Nanobody substitutions against the TGBp1 helicase C-terminal domain

Target, the (+)RNA virus helicase C-terminal domain of movement and silencing protein TGBp1 from Indian citrus ringspot virus: PTTHRFGHSTAEFLTSLGIETYAHKPDRLTIANIFKTEPHGQVIACDLDTQQLAARHSLDYLRPCQSIGKTFKDTTILISHELNRDTLTKEIYIALTRHTNSVTILTPDAPSTSS

Starting binder, a 126-residue nanobody (VHH): QVQLVETGGGLVQPGGSLRLSCTASGFTYSNYYLNWVRQAPGKGLEWLSGIHTGNGTTYYADSVKGRFTISRDNAKNTLYLQMNSLQPDDTAVYFCAKPGGFIEEPSRNVDEFAYWGQGTQVTVSS

Predicted starting complex, target first:
Amino acid sequence: PTTHRFGHSTAEFLTSLGIETYAHKPDRLTIANIFKTEPHGQVIACDLDTQQLAARHSLDYLRPCQSIGKTFKDTTILISHELNRDTLTKEIYIALTRHTNSVTILTPDAPSTSS
Amino acid sequence: QVQLVETGGGLVQPGGSLRLSCTASGFTYSNYYLNWVRQAPGKGLEWLSGIHTGNGTTYYADSVKGRFTISRDNAKNTLYLQMNSLQPDDTAVYFCAKPGGFIEEPSRNVDEFAYWGQGTQVTVSS
């Protein structure tokens, strides 16, 4: 059931982090720098640091636990650290899997994407 | 989609005044920095002034302090630059600009601005 929500790009990313994942449709996953890229769609802030950052900017967000069972077309998730095999948590997994069309991961250490 | 649109440029005589406007849209949050930058003919980008939309704190380059006033109407999402005592060397294209992302410190470095309007021409000539 949960594999029908998100798509192939997210499944491939999760598999690369050690969670074997399969999906039946396309989607888009983007990693970008939190200090250079605007959030869009439903924002999910995955840790206290990013929750406080969002609050200081008066940005509405959900915590990962608040997103359980919910589905959104497009999401932006905020993470205060590099995301890799060693830093993937249950909270981040929940946040990564809420979208049907796209997820954007914003971290402080991601290289900026050119426009 | 983030958009910044400048208006209010034109031709003025030396010593005159002009007020520029910038409308901002496409942001999902309300506390951020907005800036005015200009580019004189044949010259590079010059940061002029900035404002924090949440607390109203303003910043000015020494070259315009006392002559230019930045302000913001948060209800209209409109940034203003009141320019007084204009001189021919104020002739330039004036841009509204914003850093990207969750920036929490003001910056006078135009290389850090991710979003720019198309600019509005100001010409000061007798």
């Amino acid at each position: 059931p949960t594999t029908h929500r998100f798509g192939h790009s997210t499944a491939e990313f999760l598999t690369s982090l050690g969670i074997e994942t399969y999906a039946h449709k396309p989607d888009r996953l983007t990693i970008a720098n939190i200090f250079k890229t605007e959030p869009h769609g439903q924002v999910i802030a995955c840790d206290l640091d990013t929750q406080q950052l969002a609050a200081r900017h008066s940005l509405d967000y959900l915590r990962p636990c608040q997103s359980i069972g919910k589905t959104f077309k497009d999401t932006t998730i905020l993470i205060s650290h590099e995301l890799n095999r060693d830093t993937l948590t249950k909270e981040i997994y929940i946040a990564l899997t809420r979208h049907t069309n796209s997820v954007t991961i914003l971290t402080p250490d991601a290289p900026s994407t050119s426009s | 989609q983030v958009q910044l649109v400048e208006t209010g440029g034109g031709l003025v005589q030396p010593g005159g005044s002009l007020r520029l406007s910038c409308t901002a849209s496409g942001f999902t949050y309300s506390n951020y920095y907005l800036n005015w930058v200009r580019q004189a003919p044949g010259k590079g980008l010059e940061w002029l002034s900035g404002i924090h939309t949440g607390n109203g704190t303003t910043y000015y380059a020494d070259s315009v302090k006392g002559r230019f006033t930045i302000s913001r109407d948060n209800a209209k999402n409109t940034l203003y630059l009141q320019m007084n005592s204009l001189q021919p060397d104020d002739t330039a294209v004036y841009f509204c600009a914003k850093p990207g992302g969750f920036i929490e410190e003001p910056s006078r470095n135009v290389d850090e601005f991710a979003y720019w309007g198309q600019g509005t021409q100001v010409t000061v000539s007798s």

The site on the target combines a hydrophobic patch (Ile34, Phe35, Pro39, Leu53, Leu59, Leu78) with polar residues: Glu38 and Ser58 in loops, and Arg56 and His57 on a helix. The nanobody starts out meeting this surface through CDR1 and CDR3. Numbering is sequential along each chain and follows no antibody scheme.

All structures and outcomes here come from computational prediction of the interface, and none is measured. Each mutant is made from and compared with the parent, meaning the best design so far.

Mutant 1. K98H and Y115K change two CDR3 residues that face target Glu38. Lys98 forms a salt bridge with it, and Tyr115 lies against it. The mutant's predicted grip on the target is about as tight as before, and the parent stays. His98 hydrogen-bonds to Glu38, while Lys115 hardly reaches it. A hydrogen bond may be an adequate replacement for the salt bridge, although the two substitutions could also offset each other.

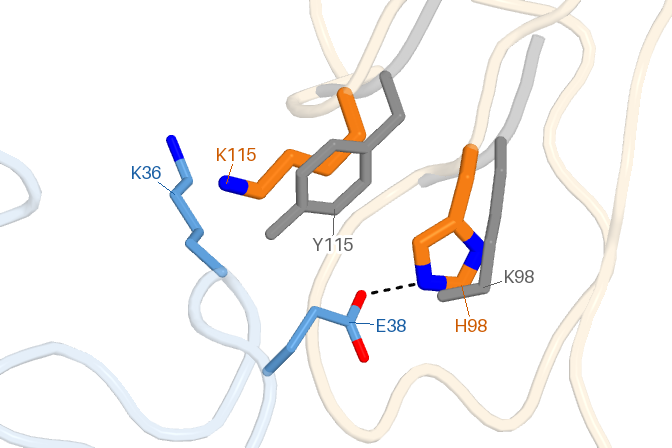
K98H and Y115K beside target Lys36 and Glu38, with old side chains in gray, new ones in orange and target residues in blue. These views use one predicted model apiece and draw its polar contacts as dashes; only those that persist from model to model count as bonds in the text.

Mutant 2. E104P replaces a CDR3 glutamate that rests on target Leu53 and forms a salt bridge with target Arg56. Predicted binding is diminished. The mutant cannot be placed reliably on the target, so its contacts are unknown. One possible cause is that nothing in this parent makes up for the lost pairing with Arg56.

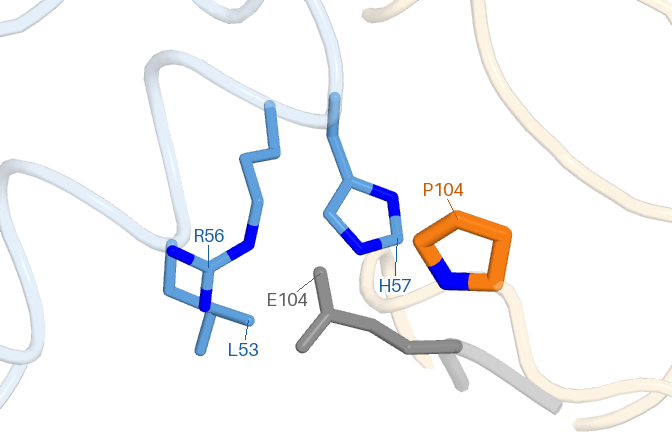
E104P laid onto the parent's pose, with target Leu53, Arg56 and His57.

Mutant 3. G101M adds a long side chain to a CDR3 glycine whose backbone hydrogen-bonds to target Glu38. Modelled engagement with the target likely fades. No dependable binding geometry emerges. Glycine probably lets the loop lie close to the target, or bend in a way that methionine resists.

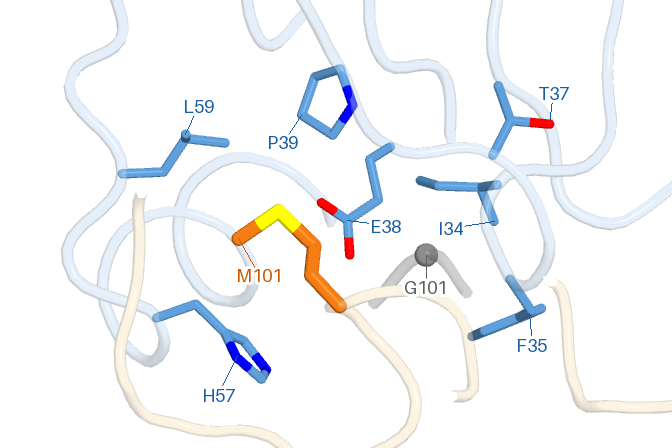
G101M among target Ile34, Phe35, Glu38, Pro39 and His57.

Mutant 4. E104W puts a large aromatic ring in place of the glutamate that contacts target Leu53 and Arg56. The predicted outcome is a loss of affinity. The arrangement of the complex is uncertain, but tryptophan cannot form the salt bridge, and its hydrophobic bulk apparently does not compensate.

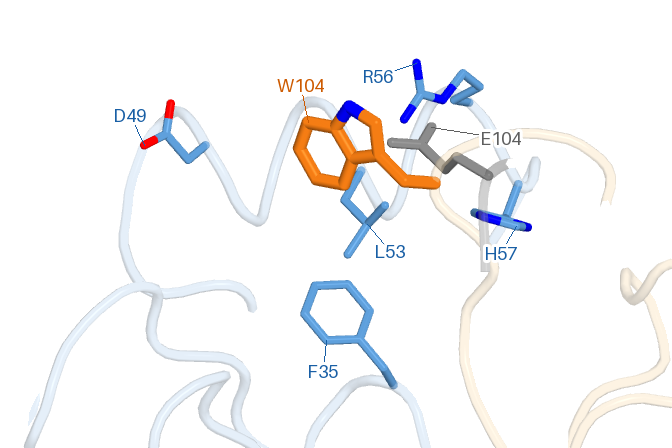
E104W with target Phe35, Asp49, Leu53, Arg56 and His57.

Mutant 5. F102V and Y115R both fall in CDR3. Phe102 makes a backbone-to-backbone hydrogen bond with target Ile34 and sits in a pocket formed by target Ile34, Pro39, Leu53, His57, Leu59 and Leu78, while Tyr115 touches target Glu38. The pair leaves the nanobody a weaker predicted binder, with no trustworthy pose. Valine may be too short to fill the pocket, but its effect cannot be separated from that of Y115R.

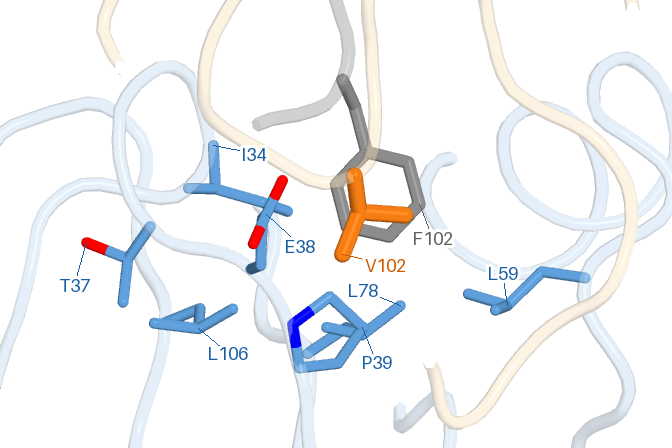
F102V among target Ile34, Pro39, Leu59 and Leu78.

Mutant 6. I103R replaces the CDR3 isoleucine that leans on target Phe35. The predicted grip is tighter than before, and this mutant becomes the parent. Arg103 hydrogen-bonds to the backbone of Phe35, while binder Phe102 loses touch with target Leu78. A long side chain with hydrogen-bond donors suits an accessible loop backbone, which may explain the gain.

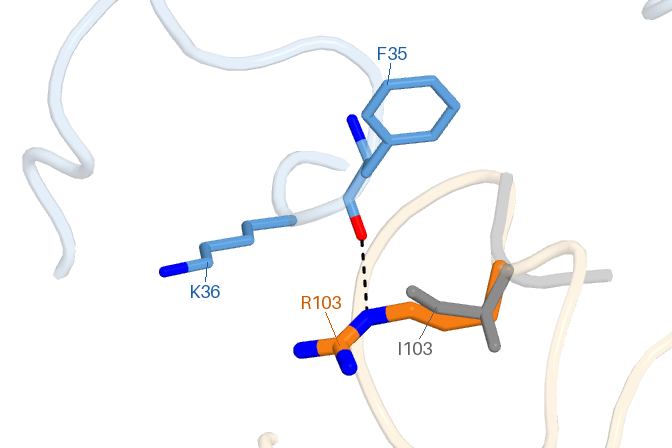
I103R beside target Phe35 and Lys36.

Mutant 7. F102L exchanges the ring lying against target Ile34, Pro39, Leu53, His57 and Leu59 for a smaller aliphatic side chain. Predicted binding is enhanced, and F102L joins I103R in the parent. Leu102 gives up packing against Ile34 but keeps the backbone bond to it and the other pocket contacts, and its backbone gains a hydrogen bond to His57. Leucine probably fills the pocket well enough while letting the loop settle more favorably.

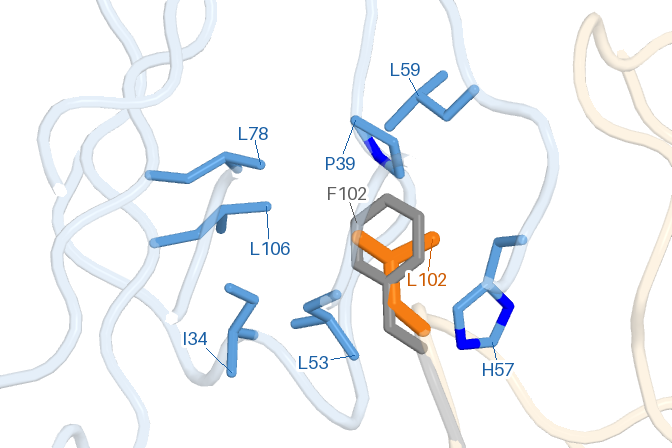
F102L among target Ile34, Pro39, Leu53, His57, Leu59 and Leu78.

Mutant 8. E104P is made in the new parent, where Glu104 touches target Leu53, pairs with Arg56 and also hydrogen-bonds to His57. Modelled engagement likely remains steady, and the parent is unchanged. Pro104 lies against target Phe35 and Leu53, and binder Tyr115 gains a hydrogen bond to target Glu38. Binder Asn31 loses its bond to the target Arg56 backbone and a backbone bond to His57. Gains and losses seem to cancel, and the contrast with mutant 2 suggests that proline's effect depends on its loop neighbors.

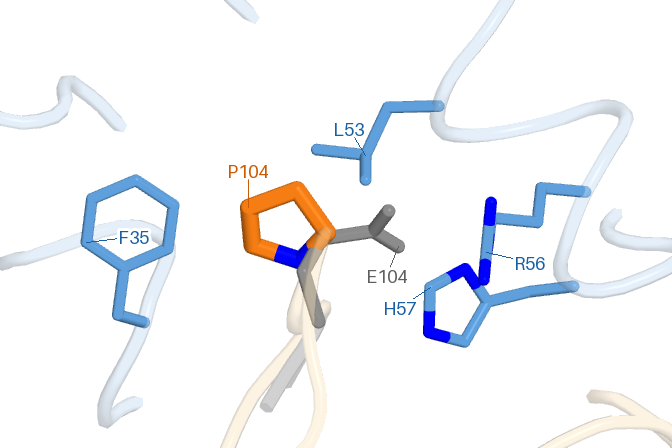
E104P with target Phe35, Leu53, Arg56 and His57.

Mutant 9. N31S in CDR1 comes with G100Y in CDR3. Asn31 hydrogen-bonds along target Arg56, His57 and Ser58, whereas Gly100 only grazes the target loop from Phe35 to Glu38. The predicted outcome is a large loss of affinity. Ser31 keeps much of the contact with His57 and Ser58, but loses the bond to the Arg56 backbone and a backbone bond to His57. Tyr100 rests on target Lys36, and binder Glu104 no longer bonds to His57. The thinner polar network, the added bulk at position 100, or both could be responsible.

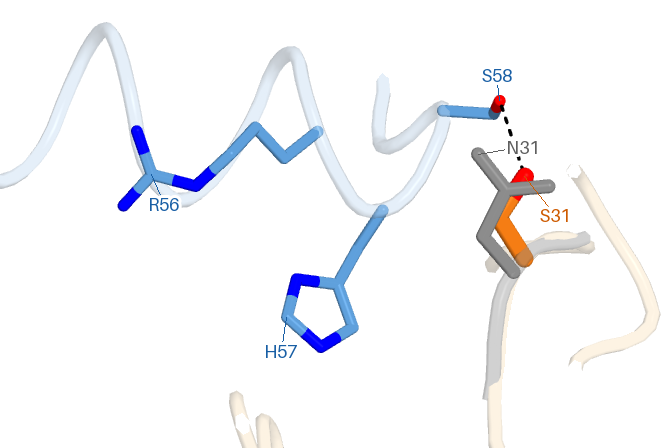
N31S beside target Arg56, His57 and Ser58.

Mutant 10. R103P replaces an arginine that, in this parent, lies against target Phe35 and bonds through its backbone to target His57. It leaves the nanobody an about equally good predicted binder and is not kept. Pro103 retains the backbone bond but not the Phe35 contact. Binder Glu104 shifts its packing from target Leu53 to Phe35, and both it and binder Asn31 lose a hydrogen bond to His57. The loop appears able to rearrange around this position at little net cost.

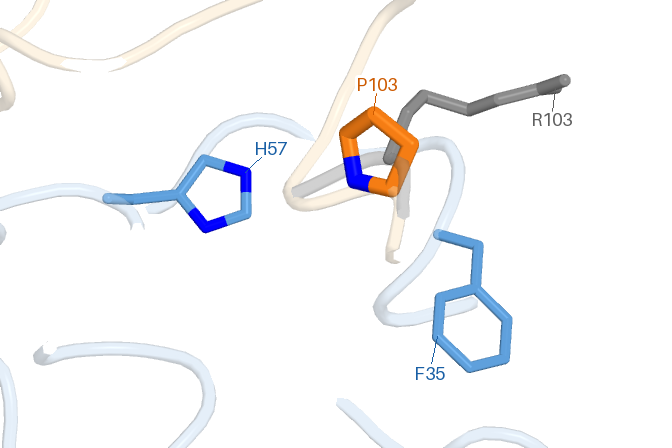
R103P with target Phe35 and His57.

Mutant 11. L102S puts a small polar residue where leucine contacts target Pro39, Leu53, His57 and Leu59. The predicted grip is far looser than before. The nanobody finds no well-defined position on the target. Serine probably leaves the hydrophobic pocket unfilled, which would make the side chain at 102 an anchor for the interface.

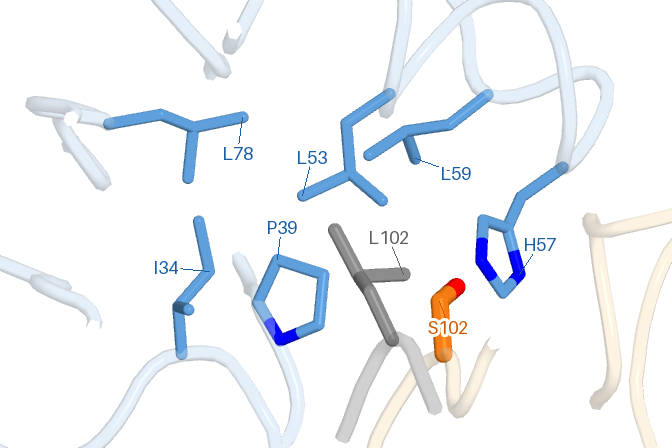
L102S laid onto the parent's pose, with target Ile34, Pro39, Leu53, His57, Leu59 and Leu78.

Mutant 12. G101T places a branched side chain on the glycine whose backbone bonds to target Glu38. Predicted binding is greatly diminished. The model is too uncertain to assign contacts. Threonine is smaller and more polar than the methionine of mutant 3, so the shared problem may be the presence of a side chain at all.

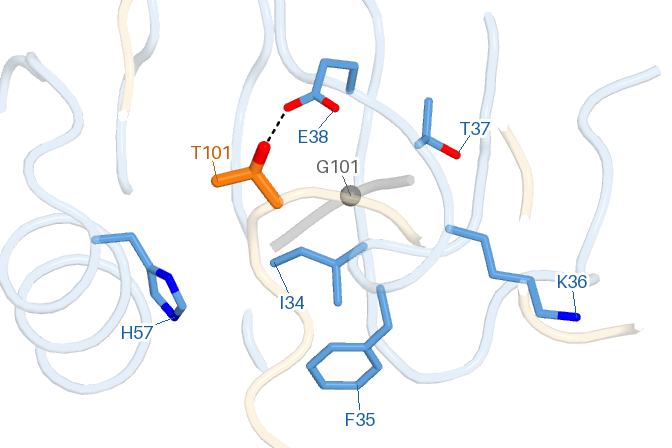
G101T beside target Ile34, Phe35, Lys36, Thr37, Glu38 and His57.

Mutant 13. R103Q removes the charge from the residue that meets target Phe35 with its side chain and His57 with its backbone. Modelled engagement likely holds steady, and the parent keeps arginine. Gln103 makes only glancing contact with either residue. The positive charge therefore seems dispensable, and the contacts do not explain why glutamine does about as well.

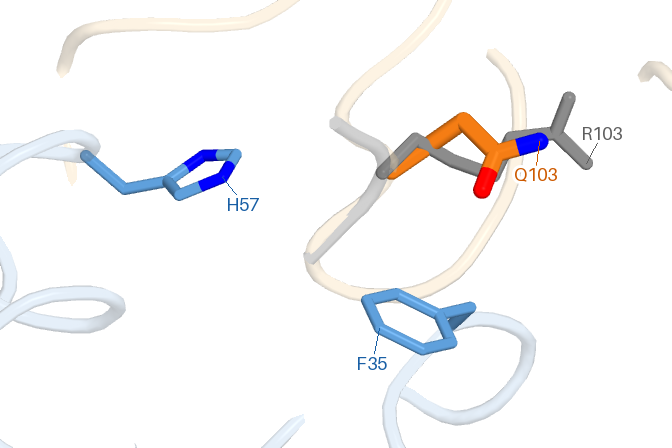
R103Q with target Phe35 and His57.

Mutant 14. L34M changes binder Leu34, a CDR1 residue with no consistent target contact, and L102F returns phenylalanine to the pocket where leucine meets target Pro39, Leu53, His57 and Leu59. The predicted outcome is a large drop in affinity. Met34 makes no consistent contact either. Phe102 regains packing against target Ile34 but loses the backbone bond to His57, while binder Ser30 gains hydrogen bonds with His57. The direction agrees with the preference for leucine in mutant 7. The contacts do not account for the size of the drop, and L34M may contribute.

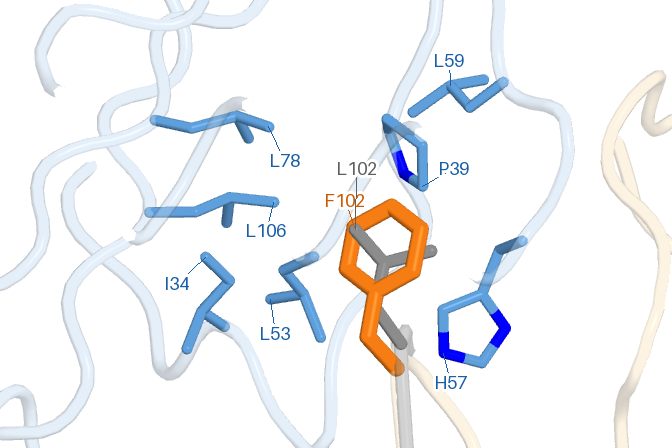
L102F among target Ile34, Pro39, Leu53, His57, Leu59 and Leu78.

Mutant 15. G101Y introduces an aromatic ring at the glycine that bonds through its backbone to target Glu38. It leaves the nanobody a much weaker predicted binder, and no reliable complex is obtained. Methionine, threonine and tyrosine all fare worse despite their different chemistry, which points to a need for glycine's small size or backbone freedom.

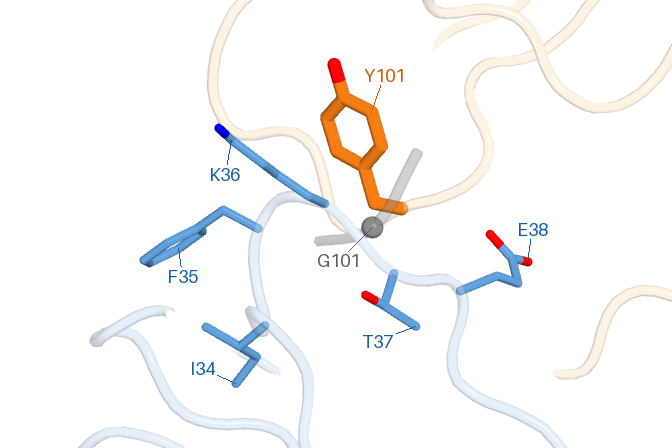
G101Y beside target Ile34, Phe35, Lys36, Thr37 and Glu38.

Mutant 16. H52E in CDR2 is paired with E104P in CDR3. His52 has no lasting contact with the target, while Glu104 holds the salt bridge to target Arg56 and contacts Leu53 and His57. The predicted grip is tighter than before, and both substitutions enter the parent. Glu52 now forms the salt bridge with Arg56, which also hydrogen-bonds to binder Tyr33 and the Pro104 backbone. The proline ring lies against target Phe35 and Leu53, binder Leu102 reaches target Leu78, and binder Arg103 bonds to the Phe35 backbone. E104P alone is about neutral in the same parent (mutant 8), so H52E appears to tip the balance, at least alongside proline. Supplying the negative charge from CDR2 probably frees position 104 for nonpolar packing.

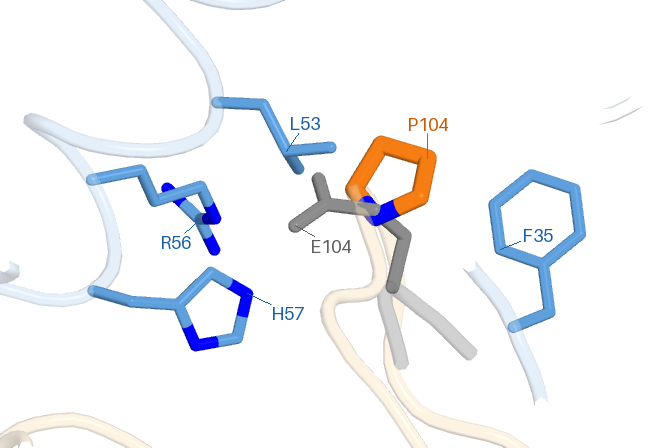
E104P beside target Phe35, Leu53, Arg56 and His57.

Mutant 17. Y29N shortens a CDR1 residue that hydrogen-bonds to target Glu38 and lies across target Pro39, His57 and Leu59. Modelled engagement likely fades, and the parent keeps tyrosine. Asn29 hydrogen-bonds to His57 and still touches it and Leu59, but loses Glu38 and Pro39. Binder Leu102 picks up contact with target Ile34. Asparagine seems too short to span the surface that tyrosine covers with its ring and hydroxyl.

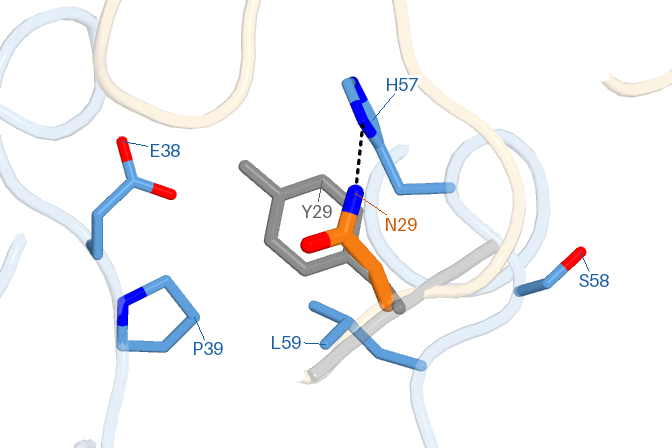
Y29N with target Glu38, Pro39, His57, Ser58 and Leu59.

The best design overall is mutant 16, which carries H52E, F102L, I103R and E104P. It is predicted to bind far better than the starting nanobody, and its interface is modelled with confidence.

Final sequence: QVQLVETGGGLVQPGGSLRLSCTASGFTYSNYYLNWVRQAPGKGLEWLSGIETGNGTTYYADSVKGRFTISRDNAKNTLYLQMNSLQPDDTAVYFCAKPGGLRPEPSRNVDEFAYWGQGTQVTVSS

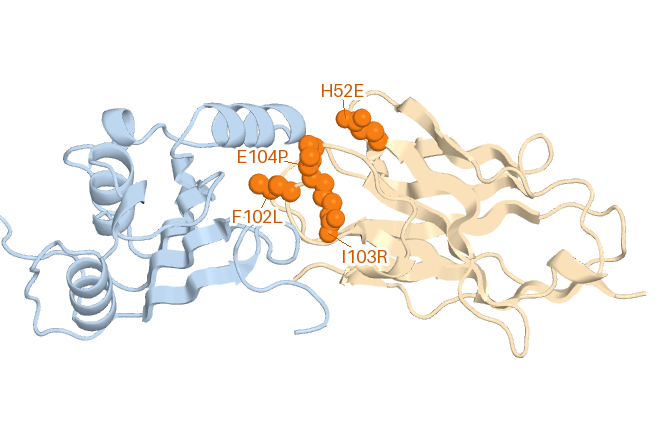
The whole final complex, with the target in pale blue, the binder in pale orange and the side chains that differ from the start as orange spheres.

Against this target, the predictions favor a CDR3 built around Gly101 and Leu102. The glycine backbone bonds to target Glu38, and the leucine occupies the hydrophobic pocket, where it does better than phenylalanine and far better than serine. Binder position 103 is more permissive: arginine improves on isoleucine, and glutamine or proline does about as well as arginine. Target Arg56 appears to want an acidic partner, best supplied here by binder Glu52, with binder Pro104 covering target Phe35 and Leu53.

In CDR1, the favored design keeps Tyr29 reaching target Glu38 and Pro39, and Ser30 and Asn31 hydrogen-bonding around target His57. Binder Lys98 and Tyr115 also attend Glu38, though a histidine and lysine pair is tolerated there. The predictions argue against adding a side chain at 101, putting a small polar residue at 102, shortening Tyr29, or removing Glu104 without contacts to compensate. They also disfavor N31S combined with G100Y, although neither is tested alone.